Substitutions in a minibinder against a Phenylobacterium antitoxin domain protein

The target was an antitoxin Xre/MbcA/ParS toxin-binding domain-containing protein from an unclassified Phenylobacterium.

Target sequence: MAGLEASILRQSDMLSGDGFGQLAGLGPAELDRRRLAREVLAFEVGPDCIRAPMWQVAADRSLLPGLPRLFELLGDDPWAVYLFLTTPHPDFGWGAPLESLRRGITAPVLAAAEGLEPNK

Starting binder sequence: DVEEEIEELLKEAGVSPDDPELYKKFKEALVFYGWFFKKNGFSKKEFKAYLKKMKKKIKKYVKKNQ

The predicted pose of the binder on its target:
């Protein structure tokens, strides 16, 4: 496992599946459905064991908008999605795209992700 | 080699090592873009061209925020 990935997974904002479900108001079956639909960003760390960043859940318990499209743009790779959202980007004043997405500002975030595709 | 190139880029863009949070911010961003470019098959030449563009953007940001 890459050292960066391991470090990220140990952070306190990486909730277990049960912890994330409690935060988001999602039972286990609904969490699984949303995760498979790429509506929830999660990392599989073992059999039936996930970690999910708590920052994708808003105070009103809504989830991040545009996440399924973002997965498509970044190769259906949870790590690429995570790192893109948390990495300072010039189009966001060298802030993280995540902040815009959490505020419901979706189109500029998707456009920035489109700009990273090597064959386009 | 790549780490050395990133550190020289930050120096040329005016990012001081004495501002550790700003230095970390840009270094982490450039490391991610390097990883992402490698994952998606970009050549070393293409990555270096991207770094040139980033240096200009970082330099502009640093001037604006001094």
């Amino acid at each position: 496992m890459a050292g960066l990935e391991a470090s990220i997974l140990r952070q306190s904002d990486m909730l277990s599946g049960d912890g994330f479900g409690q935060l988001a108001g999602l039972g286990p079956a609904e969490l699984d459905r949303r995760r498979l639909a790429r509506e929830v960003l999660a990392f599989e760390v073992g059999p039936d064991c996930i970690r999910a960043p708590m920052w994708q859940v808003a105070a009103d318990r809504s989830l991040l908008p545009g996440l399924p499209r973002l997965f498509e743009l970044l190769g259906d790779d949870p790590w690429a999605v995570y790192l893109f959202l948390t990495t300072p980007h010039p189009d966001f004043g060298w802030g993280a795209p995540l902040e815009s997405l959490r505020r419901g500002i979706t189109a500029p975030v998707l456009a920035a992700a489109e700009g990273l595709e090597p064959n386009k | 080699d790549v780490e050395e190139e990133i550190e020289e880029l930050l120096k040329e863009a005016g990012v001081s090592p004495d501002d550790p949070e700003l230095y970390k911010k840009f270094k982490e961003a450039l490391v991610f873009y390097g990883w992402f470019f490698k994952k998606n098959g970009f050549s070393k030449k293409e990555f270096k061209a991207y770094l040139k563009k980033m240096k200009k953007k970082i330099k502009k940001y640093v001037k604006k925020n001094q």

All structures and outcomes reported here were computed, and no affinity was measured.

The first mutant carried M54L in helix 3 of the binder, and its predicted binding improved on that of the starting design. M54 had rested against target P90 and W94, whereas leucine only grazed them, and binder Y33 lost its contact with target T87. These contacts did not explain the gain. The mutant became the parent, meaning the best design so far and the basis for further substitutions.

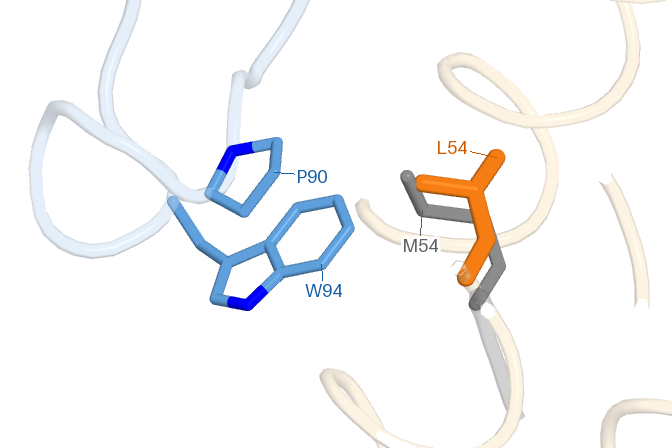
M54L beside target P90 and W94, with the old side chain in gray, the new one in orange and target residues in blue. Throughout, dashed lines are the polar contacts of just the one model drawn; the text counts only contacts that most of the models share.

With K25F in helix 2, modelled binding came out weaker than for the parent. K25 had lain against target P88 and hydrogen-bonded to the backbone of target W94. The mutant could not be placed reliably on the target, but phenylalanine has no side-chain donor, so loss of that bond was a plausible cause. K25 was retained.

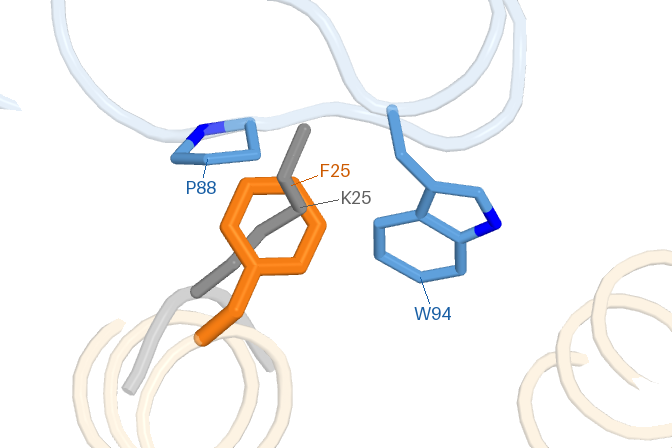
K25F with target P88 and W94.

For the F32D+Y33K mutant, binding was expected to decrease sharply, and no dependable binding mode emerged. In helix 2 of the parent, F32 covered target L83, F84 and T87, while Y33 touched target L116 and hydrogen-bonded to the backbone of target P88. Charged groups were probably ill suited to this largely nonpolar surface, although the two effects could not be separated. Both substitutions were discarded.

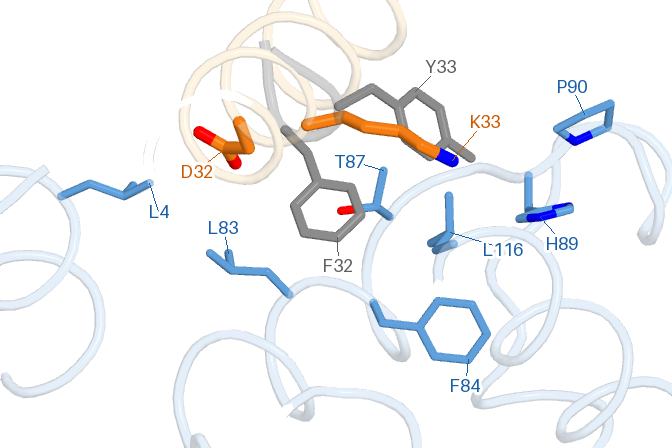
F32D+Y33K laid onto the parent's pose, near target L83, F84, T87 and L116.

The F36Y+Y50K mutant probably bound the target better than the parent. In helix 2, Y36 kept the contacts that F36 had made with target L74, A80 and L116, as might be expected from a shared ring. In helix 3, K50 brushed target G115 where Y50 had brushed L116. Binder Y33 also gained contacts with target T87 and H89. Closer seating of helix 2 may have helped, but neither substitution could be credited alone. Both were carried forward.

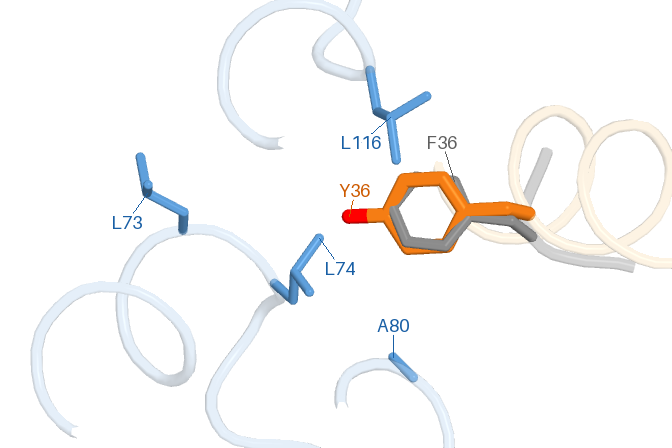
F36Y among target L73, L74, A80 and L116.

As a result of L54M+K57E, both in helix 3, predicted affinity was neither gained nor lost. L54 in this parent touched target P90, and the restored methionine touched target W94 instead. E57 lay against P90 as K57 had, suggesting that this contact relied on the side-chain carbons more than on charge. Since leucine had earlier been favored at 54, opposing effects could not be excluded. The parent was unchanged.

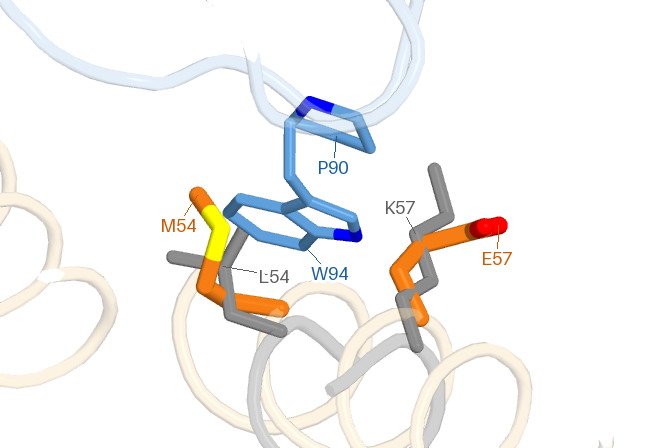
L54M+K57E with target P90 and W94.

When the binder took on I58V in helix 3, the result was a predicted loss of binding. Both residues contacted target W94. Valine is one carbon shorter than isoleucine, however, and probably covered the broad indole ring less fully. I58 was kept.

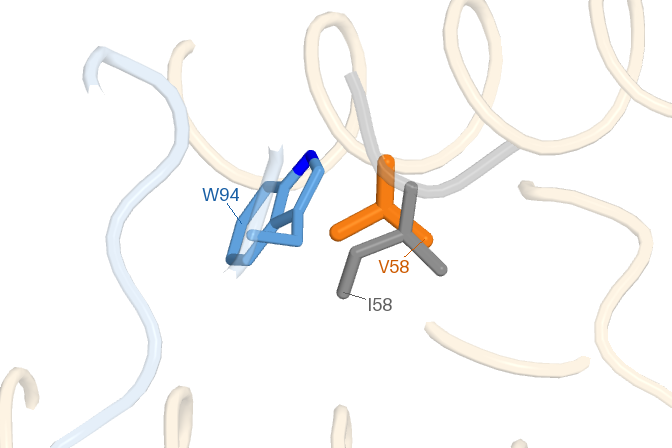
I58V next to target W94.

The substitution W35Y, in helix 2, was predicted to compromise binding. W35 had spanned target M1, A80 and L83, but tyrosine reached only M1. The smaller, more polar side chain apparently left nonpolar surface on the target helix uncovered, so aromatic character alone seemed insufficient here. The parent kept W35.

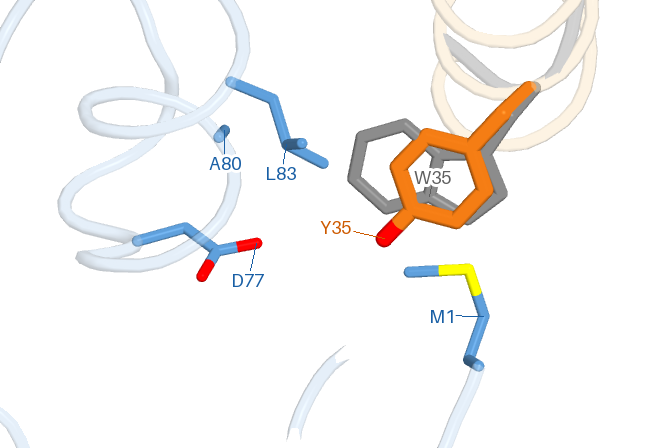
W35Y with target M1, D77, A80 and L83.

With F32I+I58N, computed binding came out far weaker than for the parent, and the complex had no reliable arrangement. The pair removed the F32 ring from target L83, F84 and T87 and put a polar amide where I58 had met target W94. Either change could have disrupted hydrophobic packing, particularly as even valine had been unfavorable at 58. Neither was adopted.

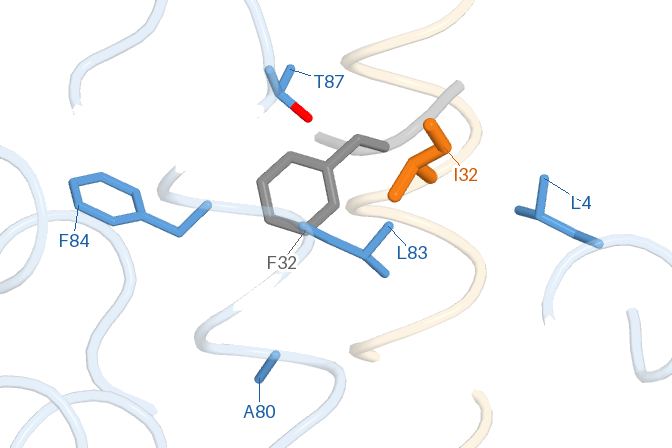
F32I near target L83, F84 and T87.

For F26W+E28L, both in helix 2, binding was expected to fall steeply relative to the parent. F26 had contacted target W94, and E28 had only skimmed target T87. The position of the mutant on the target was uncertain, so no new contacts could be assigned. A larger ring may have crowded W94, but a contribution from leucine remained possible. The parent was retained.

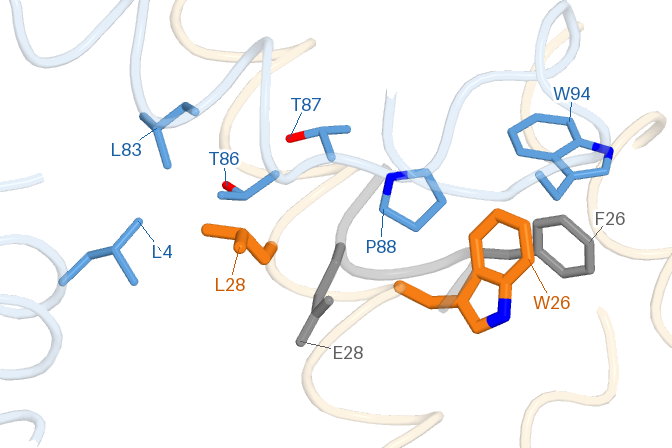
F26W+E28L near target T86, T87, P88 and W94.

The F26W+F42Q mutant probably bound the target much worse, and it too lacked a trustworthy model of the complex. Besides enlarging the ring beside target W94, it replaced the loop residue F42, which had lain against target E117 and P118, with a polar side chain. Two large losses sharing F26W cast suspicion on tryptophan at 26, although it was never tested alone. This pair was also dropped.

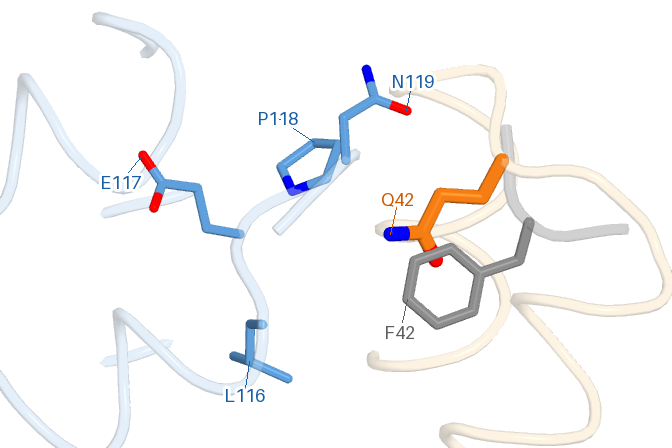
F42Q near target L116, E117, P118 and N119.

As a result of D1S+E28K, predicted affinity rose greatly. Binder residue 1 made no steady target contact as either aspartate or serine. Whereas E28 had scarcely reached target T87, K28 hydrogen-bonded to the backbone of target T86 and lay against P88. Lysine can donate to a backbone carbonyl and glutamate cannot, which made E28K the likelier contributor, though it was not isolated. Elsewhere, binder E46 and K50 gained contacts with target P118, K50 bonded to the backbone of target E117, and binder Y33 left target H89. This mutant became the parent.

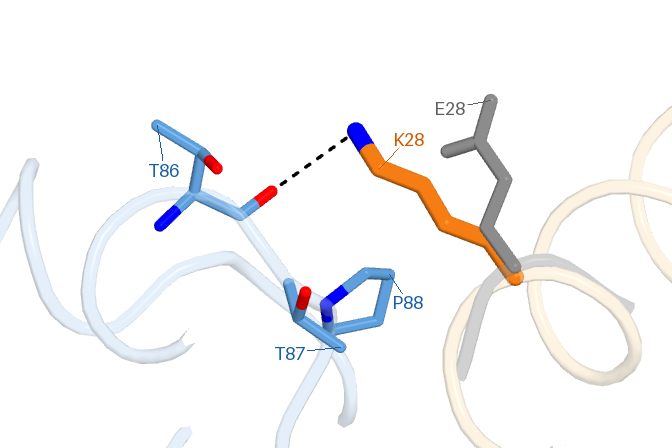
E28K with target T86, T87 and P88.

When the binder took on K25F+F37Y, the result was a large predicted loss of binding. F25 preserved the contacts of K25 with target P88 and W94 but not its hydrogen bond to the W94 backbone. Y37, in helix 2, had only the marginal contact with target L116 that F37 had. Binder Y33 gained a bond to the P88 backbone, while binder K28, E46 and K50 lost their respective links to target P88, P118 and the E117 backbone. The earlier single mutant pointed to K25F as the main liability. The parent stood.

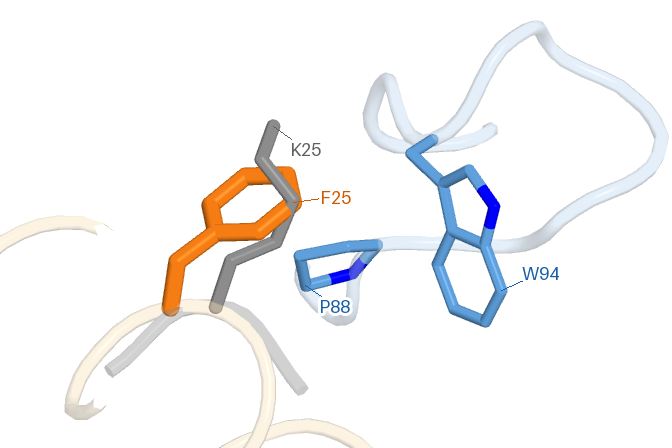
K25F beside target P88 and W94.

The substitution L22A, in helix 2, was predicted to weaken binding, although neither residue steadily touched the target. Binder K25 lost its bond to the target W94 backbone, and binder K39 and E46 lost contact with target D77 and P118, respectively. New contacts of binder Y33 with target H89, and of binder L54 with target P90 and W94, evidently did not compensate. Leucine may have supported the binder's own fold and thus the placement of helix 2. L22 was kept.

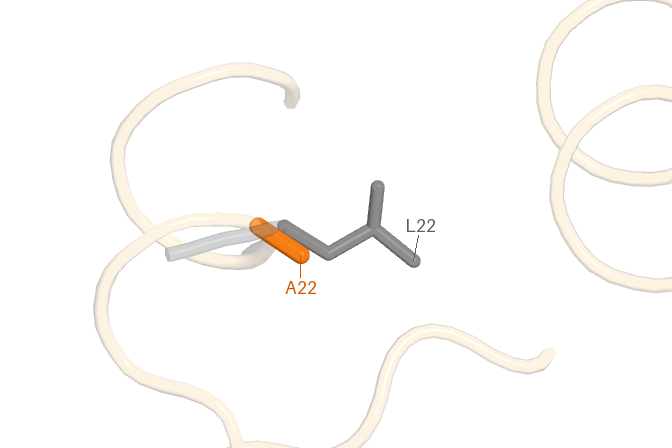
L22A, with no target residue close enough to be drawn.

With E21P+K25F, modelled binding came out far weaker than for the parent, and no binding mode could be assigned with confidence. E21 had made no steady target contact, but proline there may have disturbed the early part of helix 2. The mutant also lacked the lysine that bonded to the backbone of target W94. Both substitutions were set aside.

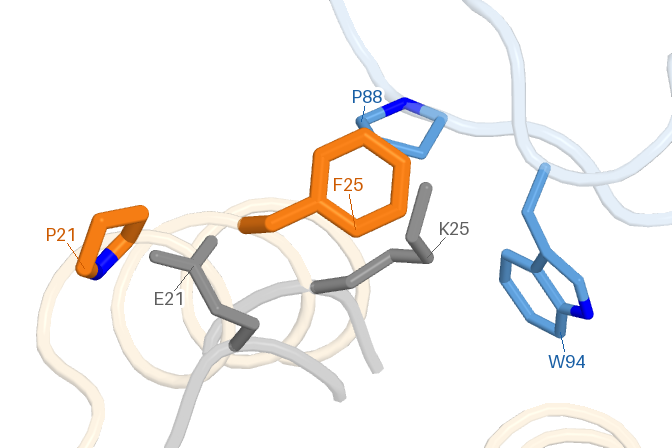
E21P+K25F with target P88 and W94.

For K25F+K45E, binding was expected to decrease greatly. Residue 45, in helix 3, had no steady target contact with either charge. F25 again touched target P88 and W94 without the backbone hydrogen bond. Binder K28 left target P88, binder K39 left target D77, and binder K50 lost its bond to target E117, although binder Y33 gained a bond to the P88 backbone and a contact with target H89. The recurring losses with K25F suggested that nonpolar contact could not replace the lysine's amine. The parent was unchanged.

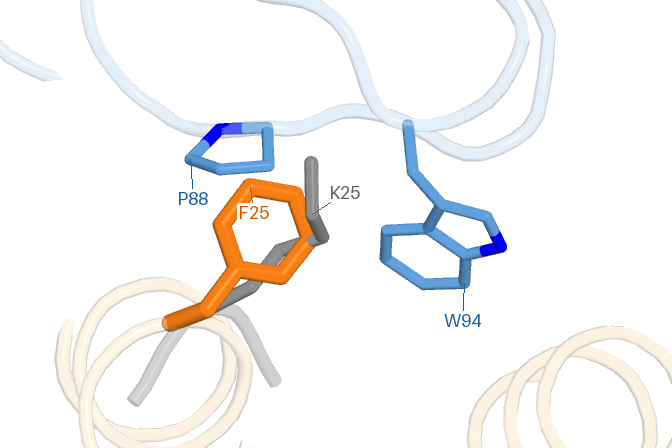
K25F against target P88 and W94.

The F26L+Y61E mutant probably bound the target far worse than the parent. L26 in helix 2 and E61 in helix 3 both still touched target W94, but two aromatic neighbors of its indole had given way to a smaller aliphatic group and an acid. Binder K25 lost its bond to the W94 backbone, and binder K50 lost contact with target P118. The surroundings of W94 had probably loosened, with the share of each substitution unresolved. Neither was kept.

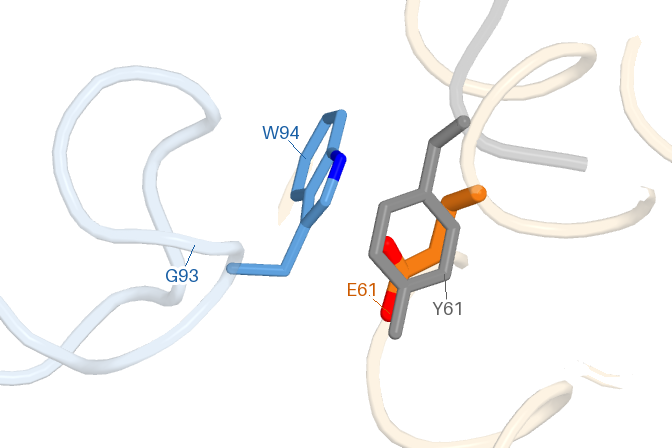
Y61E near target G93 and W94.

As a result of Y36W+F37Y, predicted affinity was essentially unchanged. W36 kept the contacts of Y36 with target L74, A80 and L116 and added a hydrogen bond to the L116 backbone. Y37 also bonded to that backbone and reached target P118, where F37 had only grazed L116. However, binder F42 lost contact with target E117, and binder K50 lost its links to target E117 and P118. The gains and losses may have cancelled, and the parent was retained.

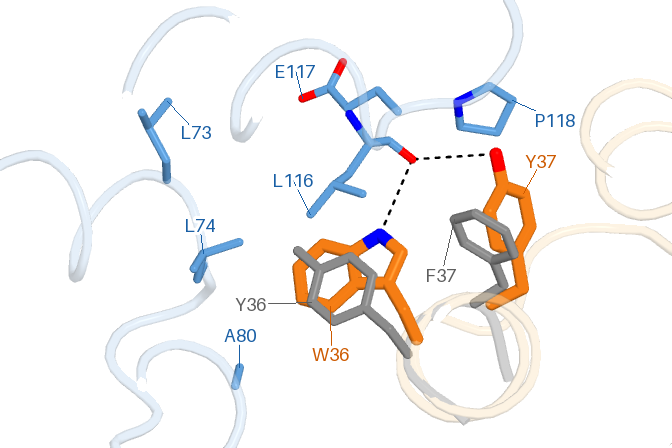
Y36W+F37Y with target L74, A80, L116 and P118.

When the binder took on P20I+F37Y, the result was a predicted improvement in binding. Residue 20, in helix 2, made no steady target contact before or after. Y37 lay against target L116 and P118 and hydrogen-bonded to the L116 backbone, which F37, lacking a hydroxyl, could not do. Binder F42 and K50 lost contact with target E117 and P118, respectively, and binder K53 lost a bond to the target K120 backbone, but the K50 bond to E117 was spared. The hydroxyl plausibly helped, yet F37Y had brought no net gain in other pairings, and an indirect effect of P20I was possible. Both were carried forward.

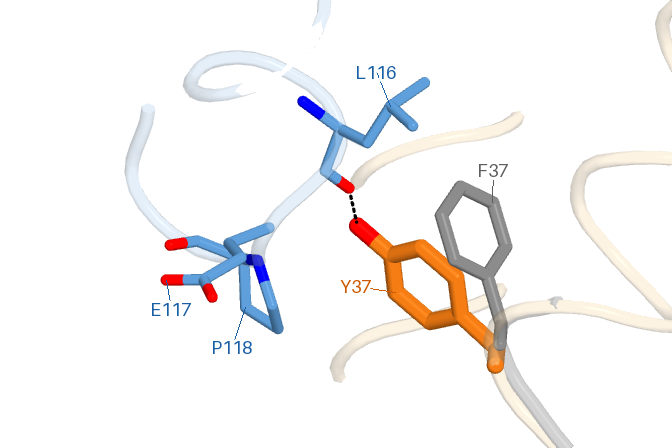
F37Y with target L116, E117 and P118.

This last mutant was the best design overall. It carried D1S+P20I+E28K+F36Y+F37Y+Y50K+M54L, had a confidently modelled interface and was predicted to bind far better than the starting design.

Final binder sequence: SVEEEIEELLKEAGVSPDDIELYKKFKKALVFYGWYYKKNGFSKKEFKAKLKKLKKKIKKYVKKNQ

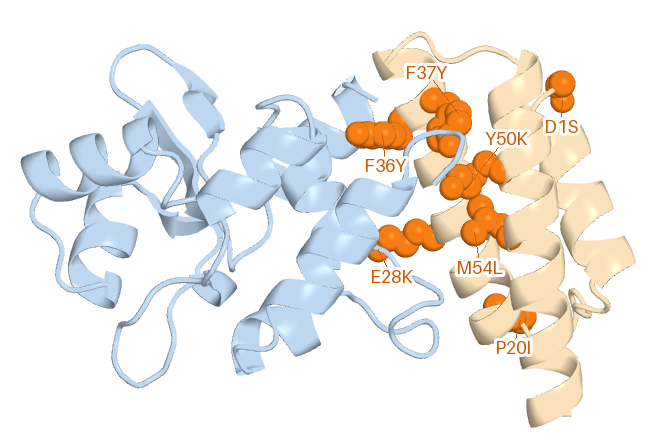
The final complex, with the target in pale blue, the binder in pale orange and side chains that differ from the start as orange spheres.

Taken together, the predictions favored a binder that covered the target's nonpolar surface with large side chains and offered hydrogen-bond donors to its exposed backbone. On the target helices, this meant binder F32 over L83 and F84, W35 over M1, W79, A80 and L83, Y33 against L116, and an aromatic residue at 36 against L74 and L116. Around target W94, the preferred arrangement combined binder F26, I58 and Y61 with the small A29. Binder F42 and E46 flanked target P118.

The favored donors were binder K25 for the backbone of target W94, K28 for that of T86, Y37 for that of L116, and K50 for those of G115 and E117. Binder K39 added a salt bridge to target D77. Of these, K25 had the most direct support, since the other backbone donors entered only in pairs and K39 was never varied. Leucine was preferred to methionine at 54 on its own and to alanine at 22, despite little direct contact.

The predictions disfavored phenylalanine at 25 and smaller side chains at 22, 35 and 58. Paired substitutions also argued, less specifically, against replacing the rings at 26, 32, 33, 42 and 61, whether with charged, polar or aliphatic groups or, at 26, with a larger ring.